# Residue replacements in an antibody Fv directed at a Winogradskyella T9SS sorting domain protein

The target is a T9SS type A sorting domain-containing protein from a Winogradskyella species, and the sequence shown may cover only one of its domains. The site spans β-strands and adjoining loops, mixing hydrophobic, polar and charged side chains.

Target sequence: FEIVFQNNTLSTDDEIIQDNGLSIVELTDGNVQFTIKNSNLTIDTVTIFDLQGRLIYDLDGDNSIEIYNLSNLGTSAYIAKVLLSNGQTVTQKSIKK

Starting Fv: VH: QVQLQQSGPGLVKPSGTLSLTCAVSGASISNDYDLSWVRQSPGRGLEWIGGIFDNVLILYSPSLKSRVTMSVDQPKNQFSLHLTSVTAADTAVYYCARDNGIDSYWGQGTLVTVSS VL: DIQLTQSPSSLSVSVGDRVTITCRASQANVKTIAWYQQKPGKAPKLLLYATSNLQSGVPSRFSGSGSGTDFTLTISSLQPEDFATYYCQHGGEGYFFGGGTKVEIK

This is the structural model for those sequences.
């Protein structure tokens, strides 16, 4: 299983989540990598919420690729709200393993 | 052209529920845009009530969280606000907004008066 | 919570004046803000996004900048249509508006 929703290969309706160039991948060391595919944009902040909207992390960024330690989530679903250098925001659900 | 059309009653009794709907035309309500309700009491600044972010996250202002519910009706391309147990302090102009950080679209506003 | 503090709360000015409005963020991770203009009876209108980018149709007399946690909106030569209330805004963990700055005719 891989995160295929980011590359828009699924044959689904308009509910395909996040055709925005954001990729969220958990690395083998348990850290989580956030990638903005448009290299002209950088990540200003990543804000992490639980499914009830409780703020868990407020993370600083400067690059189009950022790696964060999200171990305080434990094994759970979360929502990431990513603020980009052009003022755009992207919100995406993901799972910490 | 994207337009936001607000509807709902402009008069609500104390202890009642304020209910407003925002219909979006010219664009899909889903993806790439955040949906918000913002209010402004007479002579006061803008107060964010809550928002729906990419249809996956709903956040409410801490001061209103216990009384507010927001929802999306994707087939109708609409989103709604419900604020319960209203008092005179909830009298304000209410705006819906559709925003992605670089574009921002607002309804014309609805004055809601809570008659005390 | 992120707080945005605008200064001044109001200005009495004349057409042709240079106007500077400041917005201070309570946290250093606020890197960019937006500026909104609101005229009486109207919804707010986005003027600038990402601190310094003019929205389509906004005159070049408007400009924005940021340094540390301080952000400014400048109107280089105030025109009659610029009398309004101005709000800064940040969209980090929600939507946070500053308290507003009312620009009035002297």
């Amino acid at each position: 299983f891989e995160i295929v929703f980011q590359n828009n290969t699924l044959s689904t309706d308009d509910e395909i989540i996040q055709d925005n160039g954001l990729s969220i991948v958990e690395l083998t060391d348990g850290n989580v990598q956030f990638t903005i595919k448009n290299s002209n944009l950088t990540i200003d902040t990543v804000t992490i919420f639980d499914l009830q909207g409780r703020l868990i992390y407020d993370l600083d960024g400067d690059n189009s690729i950022e790696i964060y330690n999200l171990s305080n989530l434990g094994t759970s679903a979360y929502i990431a709200k990513v603020l980009l250098s052009n003022g755009q925001t992207v919100t995406q659900k993901s799972i910490k393993k | 052209q994207v337009q936001l059309q607000q509807s709902g009653p402009g008069l609500v009794k104390p202890s009642g529920t304020l209910s407003l709907t925002c219909a979006v035309s010219g664009a899909s309500i889903s993806n790439d845009y955040d949906l918000s309700w913002v209010r402004q009491s007479p002579g006061r600044g803008l107060e964010w009530i809550g928002g729906i972010f990419d249809n996956v996250l709903i956040l409410y202002s801490p001061s209103l969280k216990s009384r507010v519910t927001m929802s999306v009706d994707q087939p109708k391309n609409q989103f709604s606000l419900h604020l319960t147990s209203v008092t005179a302090a909830d009298t304000a102009v209410y705006y819906c907004a559709r925003d992605n950080g670089i574009d921002s679209y607002w309804g014309q506003g609805t004055l809601v008066t809570v008659s005390s | 919570d992120i707080q945005l503090t605008q200064s001044p709360s109001s200005l009495s000015v004349s057409v042709g004046d240079r106007v500077t409005i400041t917005c201070r963020a309570s946290q250093a991770n606020v890197k960019t803000i937006a500026w909104y203009q609101q005229k009486p009876g109207k919804a707010p209108k986005l003027l600038l996004y990402a601190t310094s980018n003019l929205q389509s149709g906004v005159p070049s007399r408007f400009s924005g900048s940021g340094s540390g946690t301080d952000f400014t909106l400048t109107i280089s030569s105030l025109q009659p249509e610029d009398f309004a209330t101005y709000y800064c805004q940040h969209g980090g963990e929600g939507y946070f508006f500053g308290g507003g700055t009312k620009v009035e005719i002297k």

All structures and outcomes here are computed predictions, and no binding has been measured. Binder residues are marked VH or VL and numbered sequentially along each chain; unmarked residues belong to the target.

## 1. VH N31D and VH D34S

In CDR-H1, VH Asn31 grazes Ile16 and VH Asp34 hydrogen-bonds to Thr89. With both replaced, the Fv is predicted to bind far more loosely, and the starting design remains the current lead. No reliable pose emerges. Serine may be too short to reach Thr89, but neither replacement is isolated.

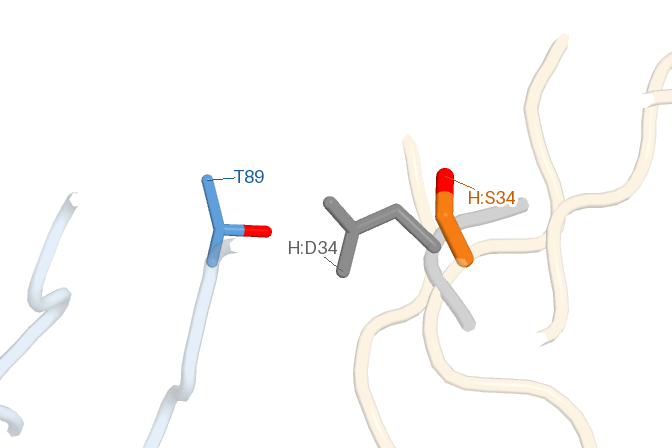
VH D34S near Thr89, overlaid on the starting pose, with the old side chain gray, the new one orange and target residues blue. Throughout, dashed lines are the polar contacts of just the one model drawn; the text goes by what most predictions agree on, which may be fewer bonds.

## 2. VH N31M, VL N29S and VL K31R

VH Asn31 brushes Ile16, and VL Asn29 skims Thr45, Asp58 and Asp60. VL Lys31 in CDR-L1 forms a salt bridge with Asp60 and hydrogen-bonds to the backbone of Asp44 and Gly61. This variant is expected to bind much less tightly than the current lead and is dropped. Its pose is uncertain. Arginine may fit the lysine's polar niche poorly, although the other replacements could also be responsible.

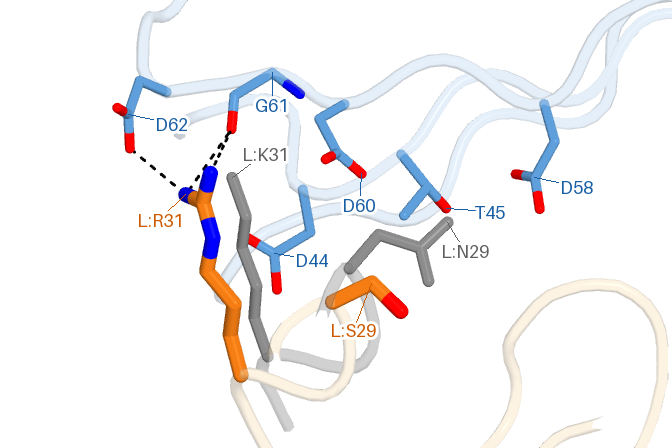
VL K31R and VL N29S near Asp44, Thr45, Asp58, Asp60 and Gly61.

## 3. VL T32Q

VL Thr32 in CDR-L1 scarcely reaches Asp44 and Ser85. The variant gains predicted affinity and becomes the current lead. Glutamine hydrogen-bonds to Asp44 and the Leu84 backbone and rests against Leu83, suggesting that its length bridges a gap. As the pose shifts, VH Asn100 gains a backbone hydrogen bond with Thr89, while VL Lys31 loses its Asp60 salt bridge.

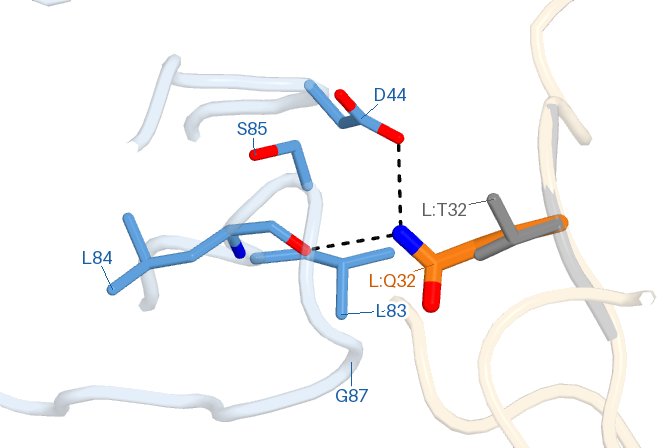
VL T32Q near Asp44, Leu83 and Leu84, with the earlier binder overlaid on the new pose.

## 4. VH G26W and VH Y60H

Neither VH Gly26 in CDR-H1 nor VH Tyr60 in CDR-H2 consistently touches the target. Relative to the current lead, the replacements keep computed affinity near baseline and are not retained. Both new side chains also stay off the target, which probably explains the result.

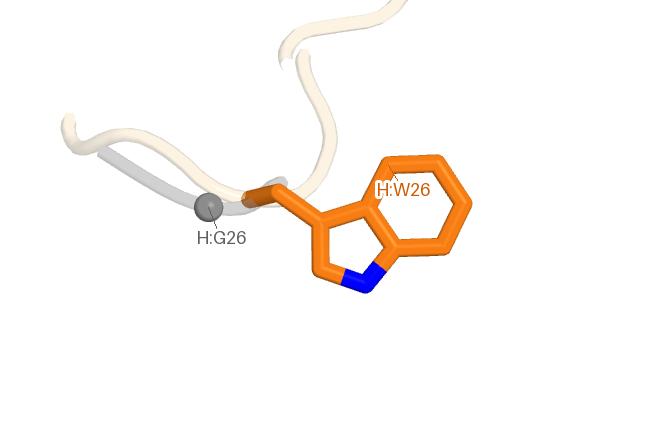
VH G26W, with no target residue close enough to draw.

## 5. VL E93R

VL Glu93 in CDR-L3 lies close to Asp58. The replacement gives a better predicted binder, which becomes the current lead. Arginine lies against Asp58 and forms a salt bridge with it, plausibly turning repulsion into attraction. The pose moves, and VL Lys31 pairs with Asp62.

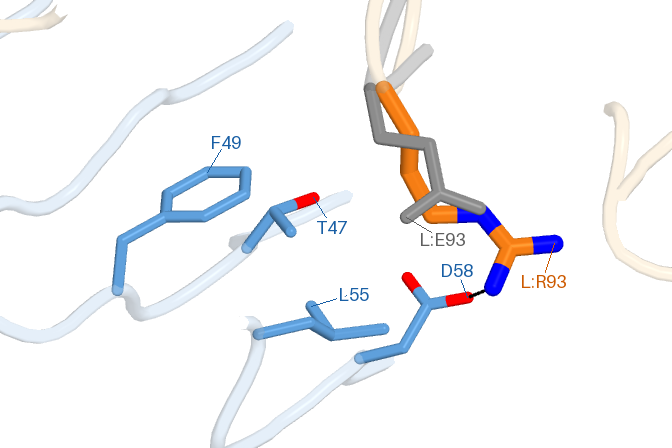
VL E93R near Thr47, Phe49, Leu55 and Asp58.

## 6. VH D54G and VL G91S

VH Asp54 in CDR-H2 contacts Thr91, and the backbone of VL Gly91 in CDR-L3 hydrogen-bonds to Lys81. When both replacements enter the current lead, modelled binding improves, and they are kept. VH Gly54 only grazes Thr91, while VL Ser91 skims Lys81, Leu83 and Thr89. In the shifted pose, VL Arg93 reaches Leu55 and VL Lys31 loses its Asp62 salt bridge. These contacts do not clearly explain the gain.

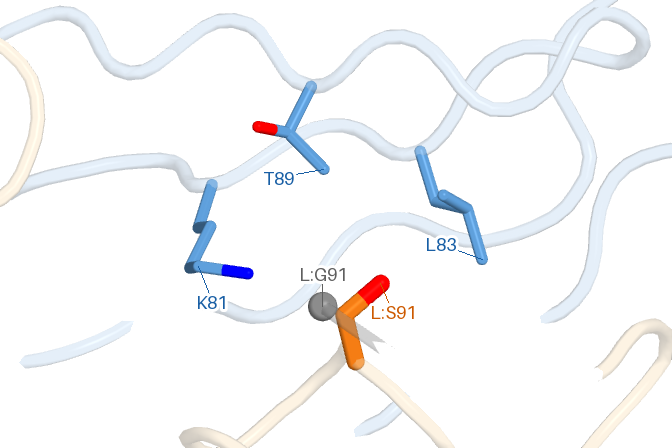
VL G91S near Lys81, Leu83 and Thr89.

## 7. VH I58T, VH I102V and VL G92I

VH Ile58 brushes Gly53, VH Ile102 in CDR-H3 covers Asn86, Gly87 and Gln88, and the VL Gly92 backbone hydrogen-bonds to Lys81. This design is expected to bind more tightly and becomes the current lead. The pose shifts, VH Thr58 sits off the target, and VH Val102 keeps Gly87 and Gln88. VL Ile92 trades the hydrogen bond for packing against Thr45. That added nonpolar contact may help, but its contribution is not isolated.

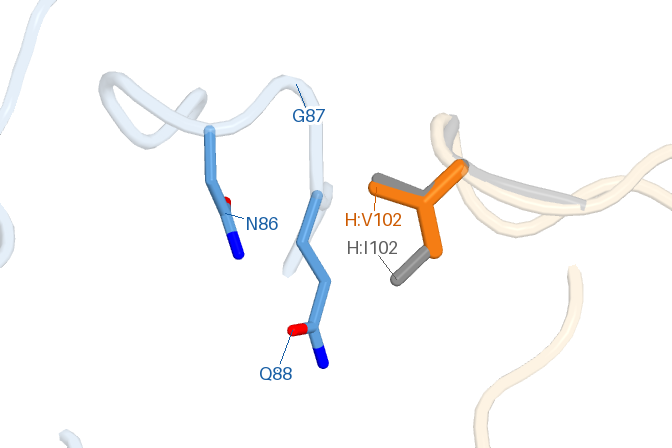
VH I102V near Asn86, Gly87 and Gln88, with the earlier binder overlaid on the new pose.

## 8. VH V56M, VH L57Y and VL S91Y

In CDR-H2, VH Val56 touches Thr91 and VH Leu57 sits on Phe49, Ile79 and Thr91. The VL Ser91 backbone now hydrogen-bonds to Lys81. The variant is predicted to bind less tightly than the current lead and is set aside. VH Met56 adds Ile79, Gln92 and Lys93, VH Tyr57 keeps leucine's partners, and VL Tyr91 meets Leu83 but loses the Lys81 bond. VL Ile92 leaves Thr45, suggesting that the combined bulk disturbs the fit.

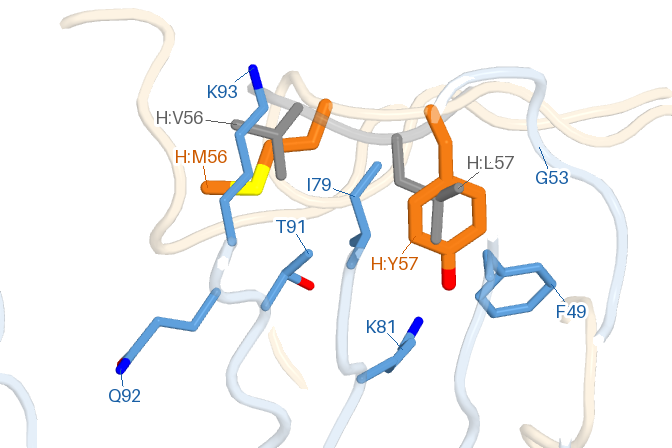
VH L57Y and VH V56M near Phe49, Ile79, Thr91, Gln92 and Lys93.

## 9. VH F53Y, VL Q32N and VL R93Y

VH Phe53 rests on Lys81 and Thr91, VL Gln32 engages Asp44, Leu83 and Leu84, and VL Arg93 meets Leu55 and Asp58. The variant loses predicted affinity and is dropped. VH Tyr53 keeps both contacts, but the shorter VL Asn32 retains only Asp44. VL Tyr93 touches Thr47 and hydrogen-bonds to Asp58 without a salt bridge. Lost reach and lost charge are both plausible causes.

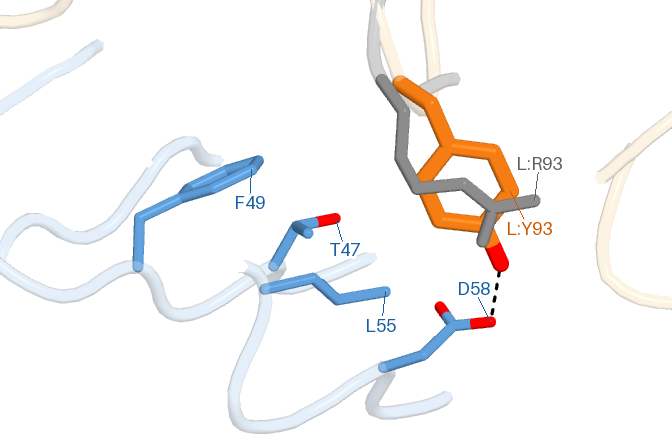
VL R93Y near Thr47, Phe49, Leu55 and Asp58.

## 10. VH L59P

VH Leu59 in CDR-H2 lies against Phe49. Relative to the current lead, the replacement lowers computed affinity and is rejected. Proline makes no lasting target contact, and VH Phe53 and VH Val56 slip off Thr91. The likely cost is lost hydrophobic packing, perhaps with backbone distortion.

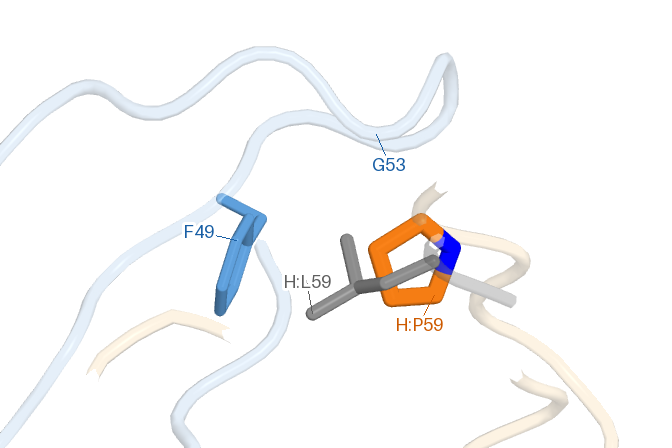
VH L59P near Phe49 and Gly53.

## 11. VH N31S

VH Asn31 now rests against Ile17. The prediction is essentially no change in binding, so the current lead stands. Serine only brushes Ile17, suggesting that this contact contributes little.

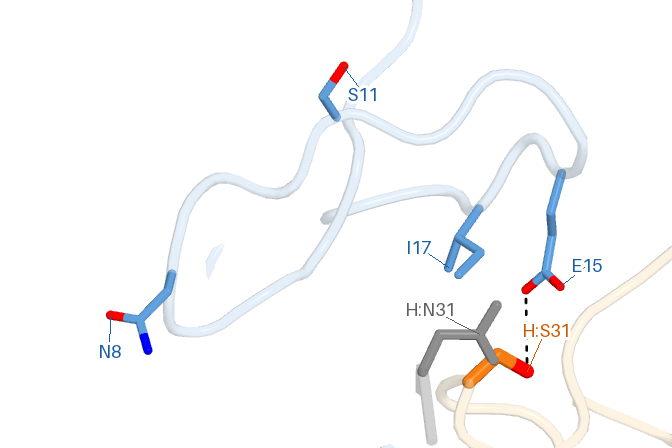
VH N31S near Glu15 and Ile17.

## 12. VH L57Y, VH R98K and VH N100S

VH Leu57 contacts Phe49, Ile79 and Thr91. In CDR-H3, VH Arg98 forms a salt bridge with Glu15, and VH Asn100 bonds backbone to backbone with Thr89. With these replacements, modelled binding is greatly weakened, and none is kept. Those contacts all persist, and VH Ser100 adds Ile17. However, VH Leu59 loses Phe49, VH Phe53 loses Thr91, and VH Asp34 switches from Thr89 to Lys81. Tyrosine may crowd its neighbours, consistent with design 8, but it is never tested alone.

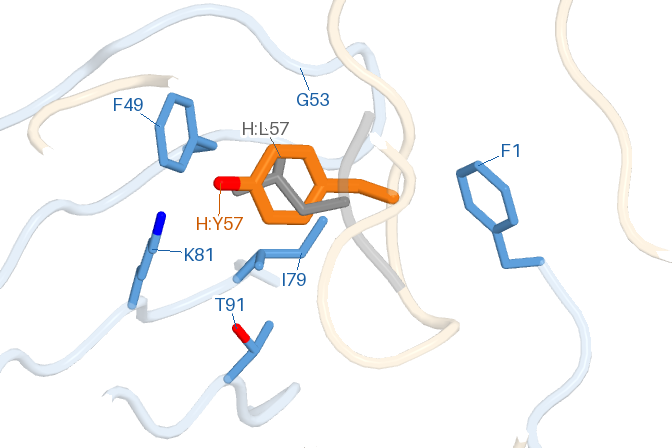
VH L57Y near Phe49, Ile79 and Thr91.

## 13. VH D32G and VL N53T

VH Asp32 lightly touches Ile17, and VL Asn53 in CDR-L2 skims Asn86. The variant is expected to bind about as well as the current lead and is not adopted. Neither new residue holds a target contact, so both original contacts appear dispensable.

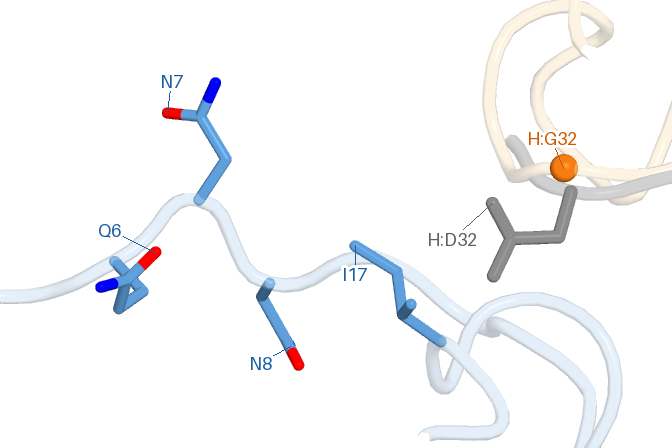
VH D32G near Gln6, Asn7, Asn8 and Ile17.

## 14. VH F53I

VH Phe53 in CDR-H2 leans on Lys81 and Thr91. The variant keeps its predicted affinity, and the current lead stays. Isoleucine meets the same residues, suggesting that aromaticity is unnecessary. Nearby contacts rearrange without evident net cost, including a switch of VH Asp34 from Thr89 to Lys81.

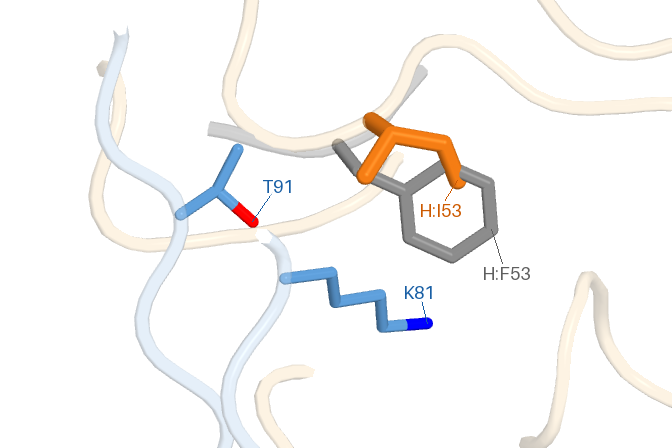
VH F53I near Lys81 and Thr91.

## 15. VH V56L and VH V102L

VH Val56 contacts Thr91, and VH Val102 contacts Gly87 and Gln88. The replacements leave computed affinity at about the current lead's level and are not carried forward. VH Leu56 adds Gln92 and Lys93, and VH Leu102 adds Asn86. Extra hydrocarbon against these polar residues probably offers little.

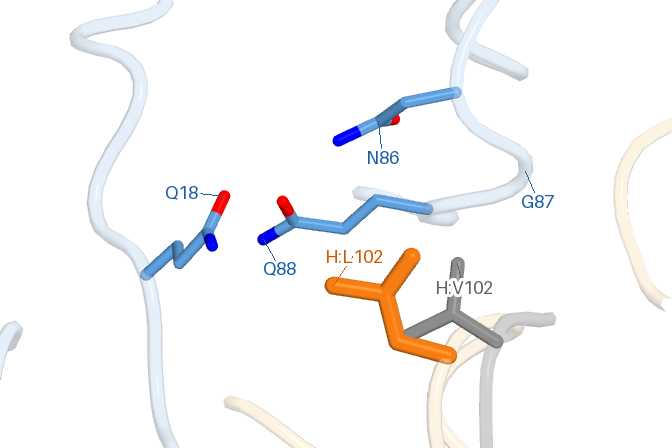
VH V102L near Asn86, Gly87 and Gln88.

## 16. VL K31Y and VL A50T

VL Lys31 touches Asp44, hydrogen-bonds to the Gly61 backbone and again forms a salt bridge with Asp60. VL Ala50 in CDR-L2 abuts Asn86. When both are replaced, predicted binding is greatly weakened, and the design is dropped. VL Thr50 still meets Asn86, while VL Tyr31 lies across Asp44, Thr45 and Asp60, hydrogen-bonding to the last. VL Ile92 loses Thr45. Removing the positive charge may contribute, but VL A50T could also be responsible, and design 2 fares poorly even with arginine at VL position 31.

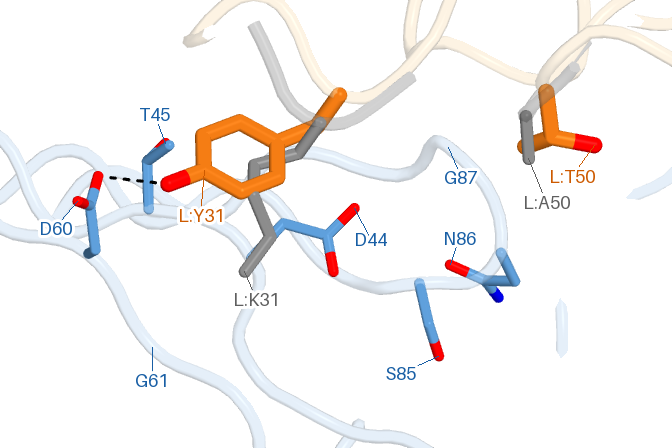
VL K31Y and VL A50T near Asp44, Thr45, Asp60 and Asn86.

## Final design and target preferences

The best overall is design 7, predicted to bind far better than the start. It carries VH D54G, VH I58T and VH I102V together with VL T32Q, VL G91S, VL G92I and VL E93R.

Final Fv: VH: QVQLQQSGPGLVKPSGTLSLTCAVSGASISNDYDLSWVRQSPGRGLEWIGGIFGNVLTLYSPSLKSRVTMSVDQPKNQFSLHLTSVTAADTAVYYCARDNGVDSYWGQGTLVTVSS VL: DIQLTQSPSSLSVSVGDRVTITCRASQANVKQIAWYQQKPGKAPKLLLYATSNLQSGVPSRFSGSGSGTDFTLTISSLQPEDFATYYCQHSIRGYFFGGGTKVEIK

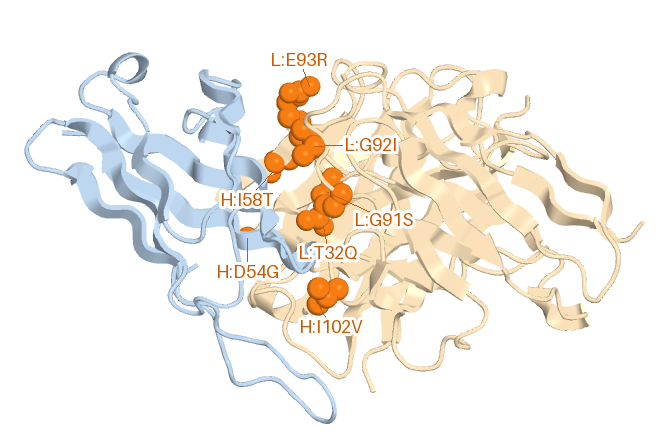
The final complex, with the target pale blue, the binder pale orange and side chains that differ from the start as orange spheres.

The predictions favor a VL that complements the target's acidic patch. The clearest preferences are VL Arg93 opposite Asp58 and the long, polar VL Gln32 reaching Asp44 and Leu84. VL Lys31 beside Asp60, VL Ile92 on Thr45 and VH Asp34 near Thr89 also appear useful, though that evidence comes from combined replacements.

In VH, the predictions favor moderately sized hydrophobic side chains over Phe49, Ile79 and Thr91, supplied by VH Leu57 and VH Leu59. Phenylalanine or isoleucine serves at VH position 53, and valine suffices at VH positions 56 and 102. The predictions argue against an acid facing Asp58 and proline at VH position 59 and, less certainly, against tyrosine at VH position 57 or replacing VL Lys31.